Our target was a bacterial MaoC-like domain-containing protein.

Its sequence: MAEQKELYFEEIEPGDSAPSRQYGPLTIVDTVRWAGLQENWQHLHFDRDHVQRHNGLRTFIASGAYRQALLMRMLTDWIGPRGMLRKISLRHAYPTYEGDTMFFSARVVEKSADKADSWVACELEGKNQEGRQILTGRCTLALPRK

The starting binder, an 85-residue miniprotein: DGIKVKFHLDKNGDLTFDQEFDDKSDPKIVAELYIAAEIMVDAILSIFIDPKKALKRIKENVKELKKKGAEVTVIFENEKFKDKL

In silico complex, binder last:
Amino acid sequence: MAEQKELYFEEIEPGDSAPSRQYGPLTIVDTVRWAGLQENWQHLHFDRDHVQRHNGLRTFIASGAYRQALLMRMLTDWIGPRGMLRKISLRHAYPTYEGDTMFFSARVVEKSADKADSWVACELEGKNQEGRQILTGRCTLALPRK
Amino acid sequence: DGIKVKFHLDKNGDLTFDQEFDDKSDPKIVAELYIAAEIMVDAILSIFIDPKKALKRIKENVKELKKKGAEVTVIFENEKFKDKL
């Protein structure tokens, strides 16, 4: 409901946050669906036996593209159809393994002073269920005025 | 024309993705570039798993990003996989 509402520049201040998002636990269904959509059939993303024998991982991991797409959807759902993700910087810091849950947040840290250019900057964070950072970054969101 | 995409793989194996557009960018092109950049993220992150296939995908995706009008930068701090673009 609120995620489809327009977010206007006048309604947001530093310290405000997007509605948080939780995705998981990660399953083979999630990774296979994404692999089909992106034509990305690397065994790293769905084949436990392969990754244990050949990649030194305890199980398969989410694609970076999948995690990034989920984070960007949180941002676009929050700002609404007239908002724009103008700039994004994301650091991919740690894998999301099968069974992990991802928790995404975005917190406003800066708001433009120039009335001709209505943007906010947010700090972005993804953590897993153990509190470990999996994604970190910043973005700039252009917002409409009332 | 004001569209910049950067990928930086550091010494620790962490990938930083940066993408920037100006206000005059066509929203359809912006959406296409985010999708192409996601594919590049996966290609780069796979460098440690299958480097030959990863490098081929990276080169192909650089061409696609440039074709869509982006200025593309790819930096590898790992000496094994240095890249010039």

The site combined an exposed strand edge, around target R86 to H92, with a neighbouring surface of helices and loops that included N40, S63 to A69 and M72. The binder laid its second strand along that edge and its first helix across that surface. All structures and changes in binding were computed, and none was checked by measurement.

## Mutant 1

We began with L15->F/F17->I on the binder's strand. Their backbones had hydrogen-bonded to target H92 and L90, respectively, and F17 also rested against Q68 and I88. The pair was predicted to be strongly deleterious. No reliable bound arrangement emerged, perhaps because the reshaped side chains disturbed strand pairing.

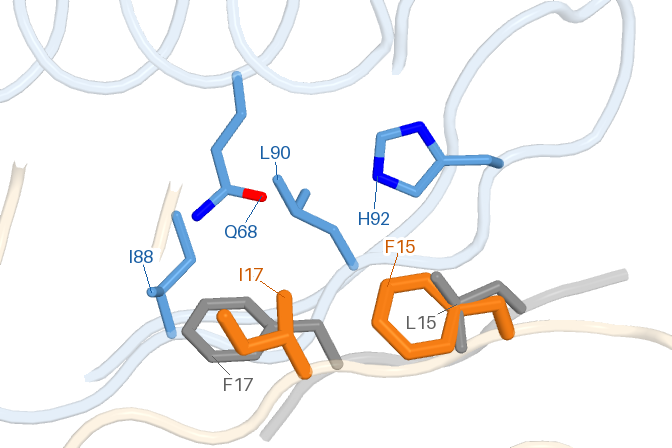
L15->F/F17->I near target Q68, I88, L90 and H92, with old side chains gray, new ones orange and target residues blue. In every panel, a dashed line is a polar contact in that particular model; the text goes by what most predictions agree on, which may be fewer bonds.

## Mutant 2

Next came D18->T/R57->K. Binder D18 had hydrogen-bonded to target S89, while R57, on the second helix, only grazed target N40. This was predicted to be beneficial and became the running best. T18 kept the hydrogen bond, K57 made no lasting contact, and binder F21 gained packing against target L85 and R86. Threonine's preference for strands may have helped, though neither substitution was tested alone.

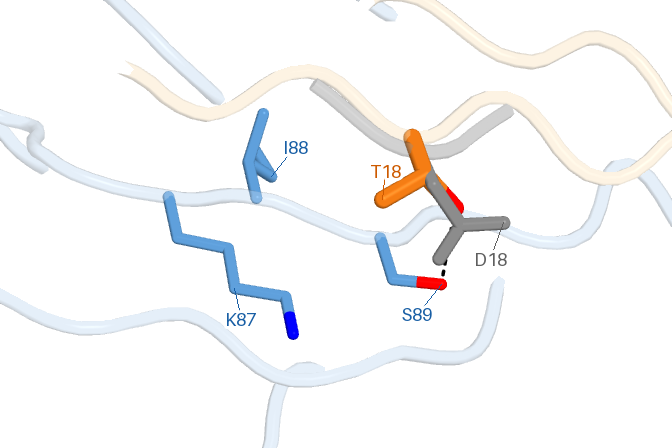
D18->T beside target K87, I88 and S89.

## Mutant 3

In Q19->L/E20->R, binder Q19 had paired with the backbone of target I88, and E20 had formed a salt bridge with K87. The prediction was strongly deleterious. Backbone pairing survived, but R20 put a positive charge against K87, a plausible cost.

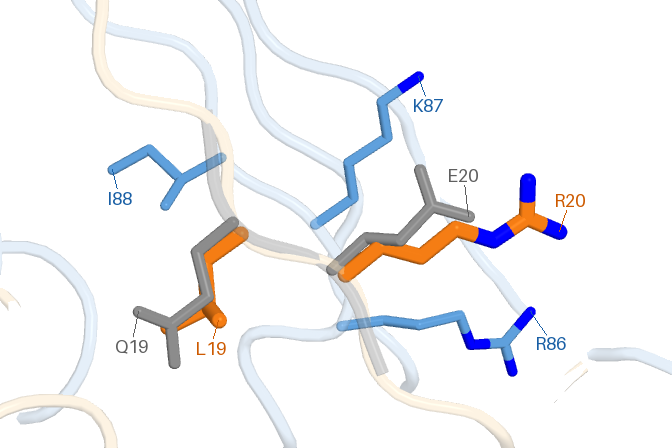
Q19->L/E20->R opposite target R86, K87 and I88.

## Mutant 4

E20->L/D42->Y changed that same glutamate along with binder D42, whose hydrogen bonds reached target N40, S63 and the backbone of G64 and A65. It was predicted to be strongly deleterious. The binder could not be placed with confidence. Leucine cannot form a salt bridge, and tyrosine probably could not replace a compact carboxylate among those polar groups.

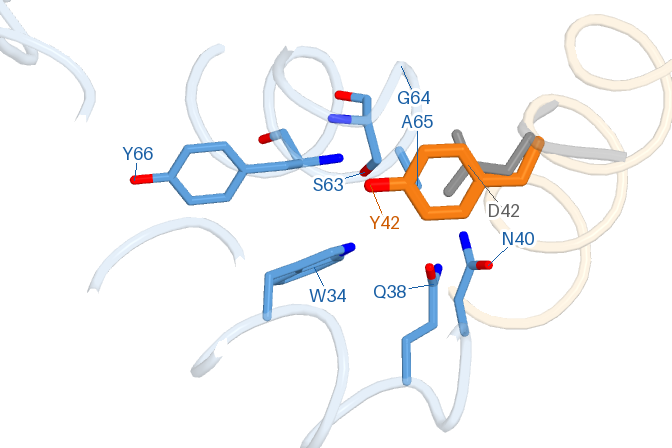
D42->Y, laid onto the earlier design's pose, near target N40, S63, G64 and A65.

## Mutant 5

Then came D22->P/Y34->I/S46->D. Binder D22 had no persistent contact and S46 brushed target Q42, while Y34 lay against M72, L85 and I88 and hydrogen-bonded to the L85 backbone. Predicted to be beneficial, all three were carried forward. Yet I34 had no stable contact in this model, P22 only skimmed target M84, and D46 skimmed N40 and Q42. The contacts did not explain the gain, though proline may have stiffened the loop.

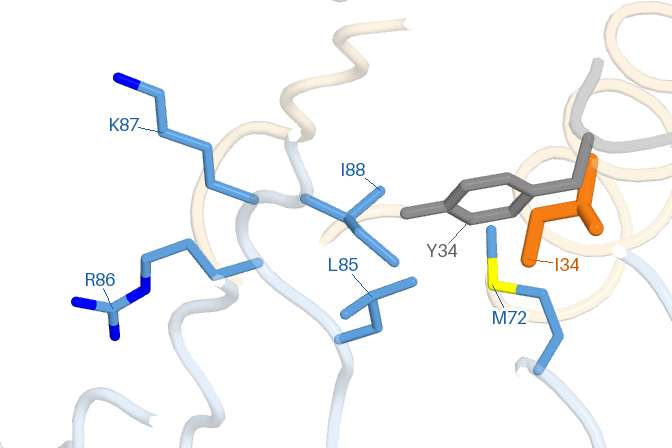
Y34->I near target M72, L85 and I88.

## Mutant 6

L15->I/P22->L/D46->E altered the binder residue paired with target H92 and the two newly acquired light contacts. The combination was predicted to be strongly deleterious. I15 kept its backbone bond, L22 lost touch with M84, and E46 actually gained hydrogen bonds to target Q42 and H45. Branching at position 15 or a looser loop may have outweighed those bonds.

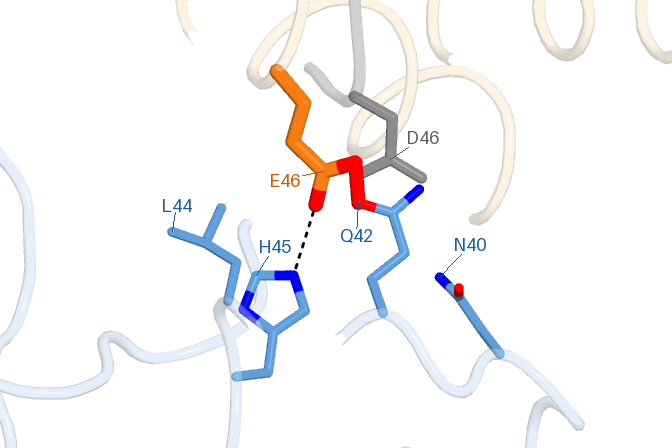
D46->E beside target N40, Q42, L44 and H45.

## Mutant 7

In T16->N/D23->P, binder T16 had lightly touched target S89 to R91. D23 had a salt bridge to target R86 but also sat near the negative D117. A beneficial effect was predicted, making this the running best. N16 settled against R91, and P23 against R86 and A116. Removing the repulsion and restraining the loop may have repaid the lost salt bridge, although N16 could also have contributed.

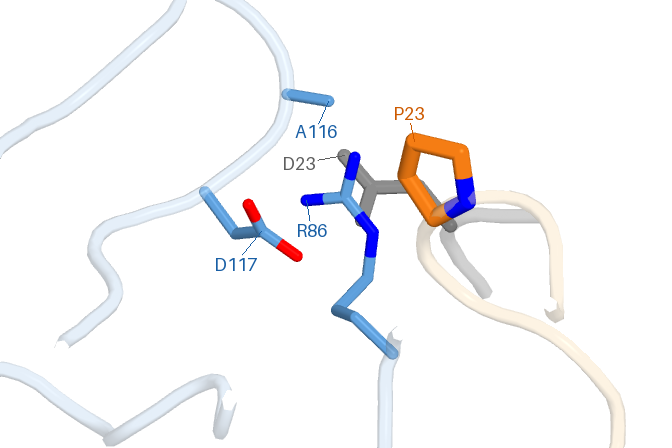
D23->P near target R86, A116 and D117.

## Mutant 8

We moved to D14->E/F17->M. Binder D14 had a salt bridge to target R91, and F17 now contacted Q68 and L90. This was predicted to be neutral, so the running best stayed. E14 kept the salt bridge and reached A93, while M17 held L90 but lost Q68. Preserving charge and hydrophobic character apparently sufficed.

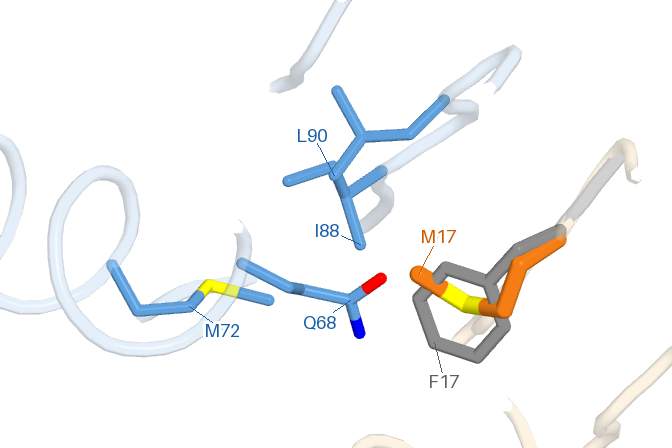
F17->M among target Q68, M72, I88 and L90.

## Mutant 9

N16->T/F17->L/E38->L changed the binder's contacts with target R91, with Q68 and L90, and with A65, Q68 and A69, respectively. The predicted effect was deleterious. T16 touched L90 and R91, and L38 kept the glutamate's neighbours, but L17 retained only its backbone bond. Thinner packing there, or the loss of asparagine at 16, could have contributed.

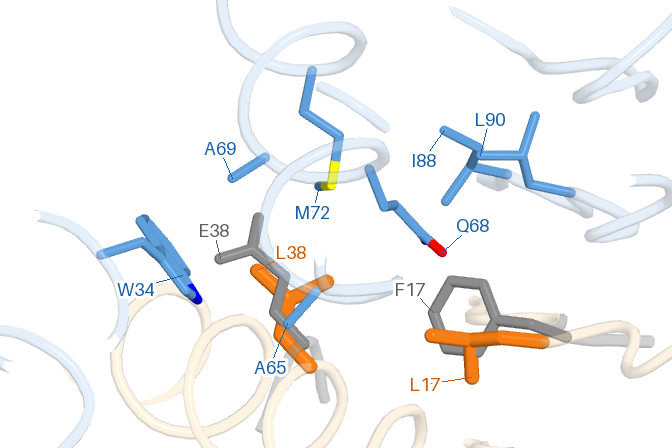
F17->L/E38->L near target A65, Q68, A69 and L90.

## Mutant 10

In T18->I/S25->D, binder T18 had hydrogen-bonded to target S89, and S25 had grazed M84. The substitutions were predicted to be strongly deleterious. D25 still grazed M84, whereas I18 touched S89 without the hydrogen bond. Isoleucine branches like threonine but lacks its hydroxyl, making that bond the likelier explanation.

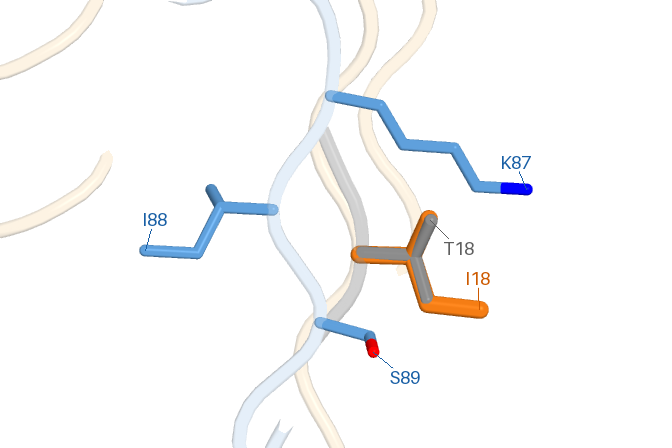
T18->I beside target K87, I88 and S89.

## Mutant 11

Q19->W/D42->Q revisited the binder residue paired with target I88 and the aspartate bonded to N40 and S63 through A65. The prediction came out strongly deleterious. No dependable complex was obtained. Glutamine is polar but longer than aspartate and uncharged, so it may have missed those bonds; the bulky tryptophan could also have interfered.

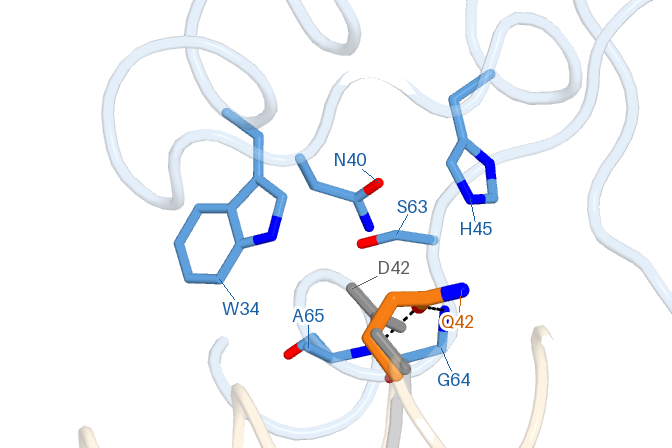
D42->Q near target N40, S63, G64 and A65.

## Mutant 12

Next was N16->W/I34->W. Binder N16 lay against target R91, and I34 by now contacted M72 and L85. This pair was predicted to be deleterious. W16 stayed on R91 and W34 additionally reached I88, but binder F17, F21 and P27 lost packing with target L90, L85 and M84, respectively, while other contacts formed. The large rings may have shifted the interface without improving its fit.

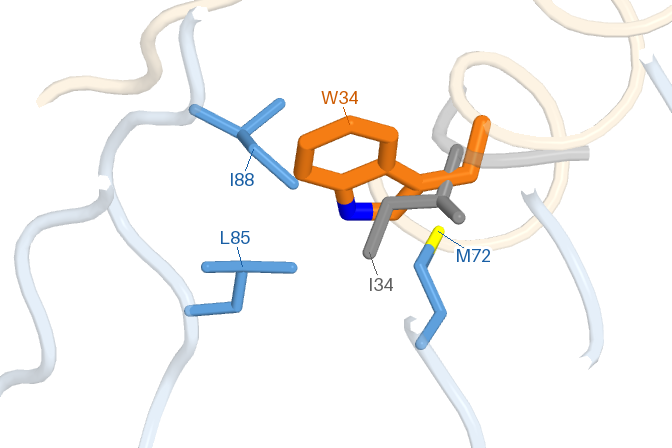
Binder I34->W against target M72, L85 and I88.

## Mutant 13

F17->H/F21->Y exchanged two binder rings, the first touching target Q68 and L90, the second touching L85 and backbone-paired with R86. The exchange was predicted to be neutral and was not kept. H17 retained only its backbone bond, while Y21 added packing against R86. Either these effects offset each other, or packing at 17 mattered little.

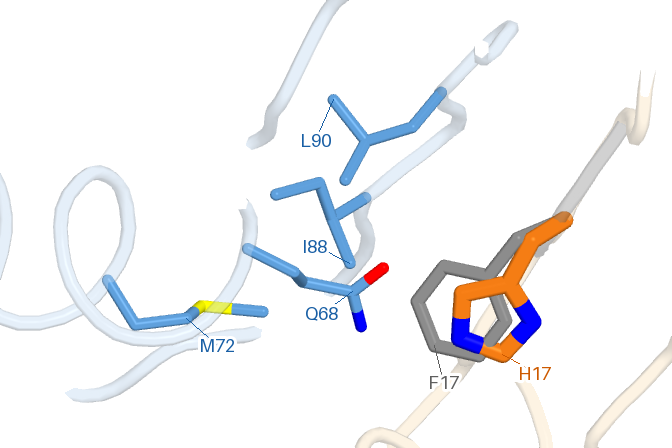
F17->H among target Q68, M72, I88 and L90.

## Mutant 14

In Q19->I/S25->E/E38->L, the original binder residues had paired with target I88, brushed M84, and rested against A65, Q68 and A69, respectively. Binding was predicted to be essentially unchanged, and the running best stood. Those contacts persisted, and the L38 backbone gained a hydrogen bond to target Q38. This suggested that position 38 did not need a charge, and cast more suspicion on the substitutions that accompanied changes at 19, 25 and 38 earlier.

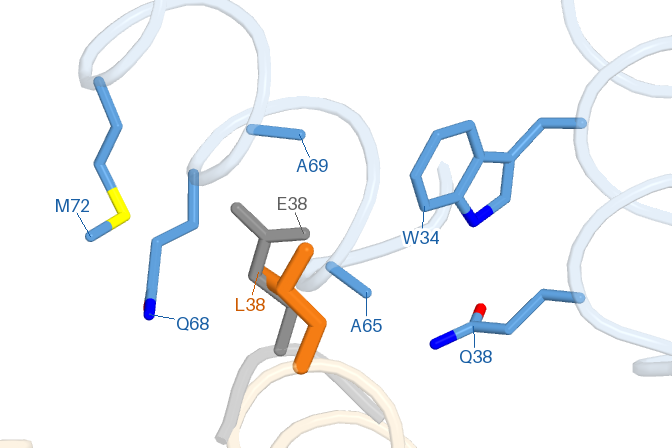
Binder E38->L near target Q38, A65, Q68 and A69.

## Mutant 15

F17->Y/D42->I changed the binder's ring against target Q68 and L90 and its aspartate beside N40 and S63 through A65. It was predicted to be strongly deleterious. The modelling found no convincing placement. Isoleucine has no side-chain group to accept hydrogen bonds, and every mutant replacing D42 had behaved this way, though always with a second substitution.

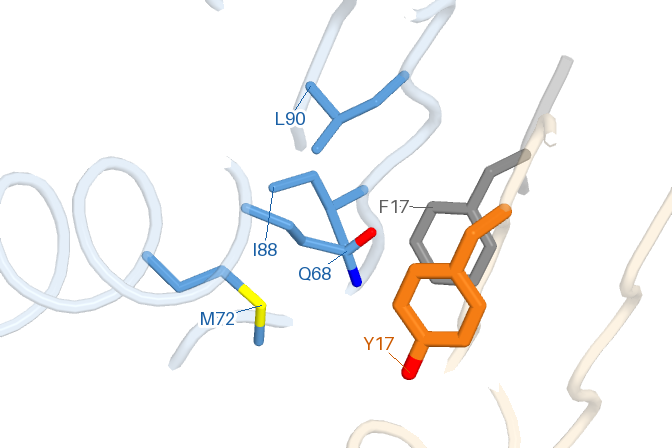
F17->Y among target Q68, M72, I88 and L90.

## Mutant 16

In S25->I/I49->Y, binder S25 had skimmed target M84, and I49 had lain against Q42 and L44. The predicted effect was neutral, so neither was retained. I25 remained marginal, while Y49 left Q42 and spread across L44, N55 and L57. This edge of the interface seemed to tolerate a larger side chain without rewarding it.

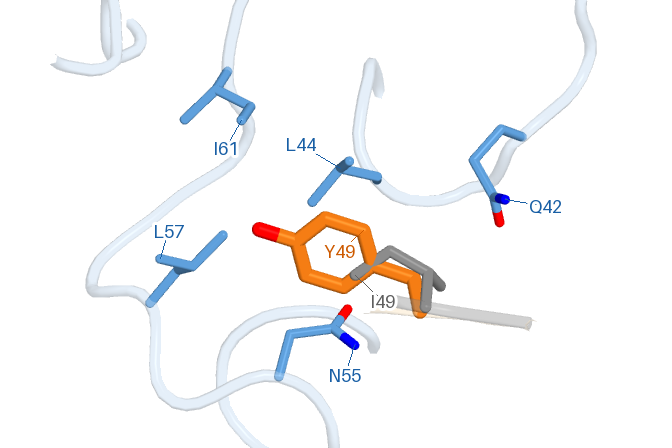
I49->Y near target Q42, L44, N55 and L57.

## What the target wanted

The best design was mutant 7, carrying T16->N/D18->T/D22->P/D23->P/Y34->I/S46->D/R57->K. It had a confidently modelled interface and was predicted to be far better than the start.

Its sequence: DGIKVKFHLDKNGDLNFTQEFPPKSDPKIVAELIIAAEIMVDAILDIFIDPKKALKKIKENVKELKKKGAEVTVIFENEKFKDKL

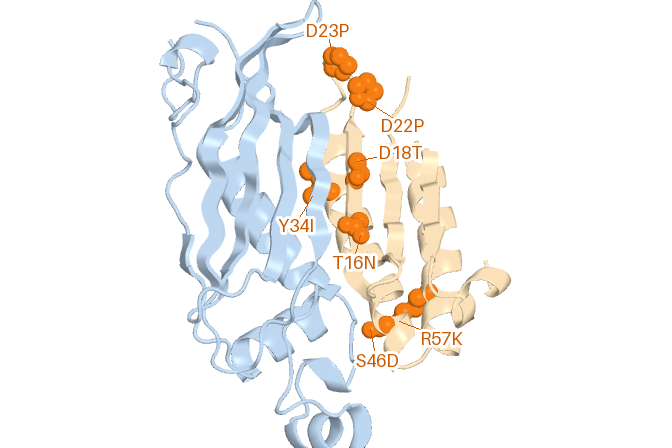
The final complex, with the target pale blue, the binder pale orange and side chains differing from the start as orange spheres.

Since substitutions always came in groups, the lessons for individual positions were inferences. The predictions favored a binder strand whose backbone at 15, 17, 19 and 21 paired with target H92, L90, I88 and R86. Along it, they favored acids at binder 14 and 20 facing R91 and K87, leucine at 15, asparagine at 16, and a small hydrogen-bonding residue at 18 for S89. Phenylalanine suited 17 and 21, with some latitude, and prolines suited the following loop.

On the binder's helix, the predictions favored aspartate at 42 for target N40, S63 and the G64 and A65 backbone, and a moderate hydrophobic side chain at 34 for M72 and L85. Positions 38 and 49 appeared more forgiving. The changes to avoid were replacing binder D42 or L15, removing the acid at 20 or the hydrogen bond at 18, and putting large rings at 16 and 34 together. Extra contacts alone did not reliably improve predicted binding.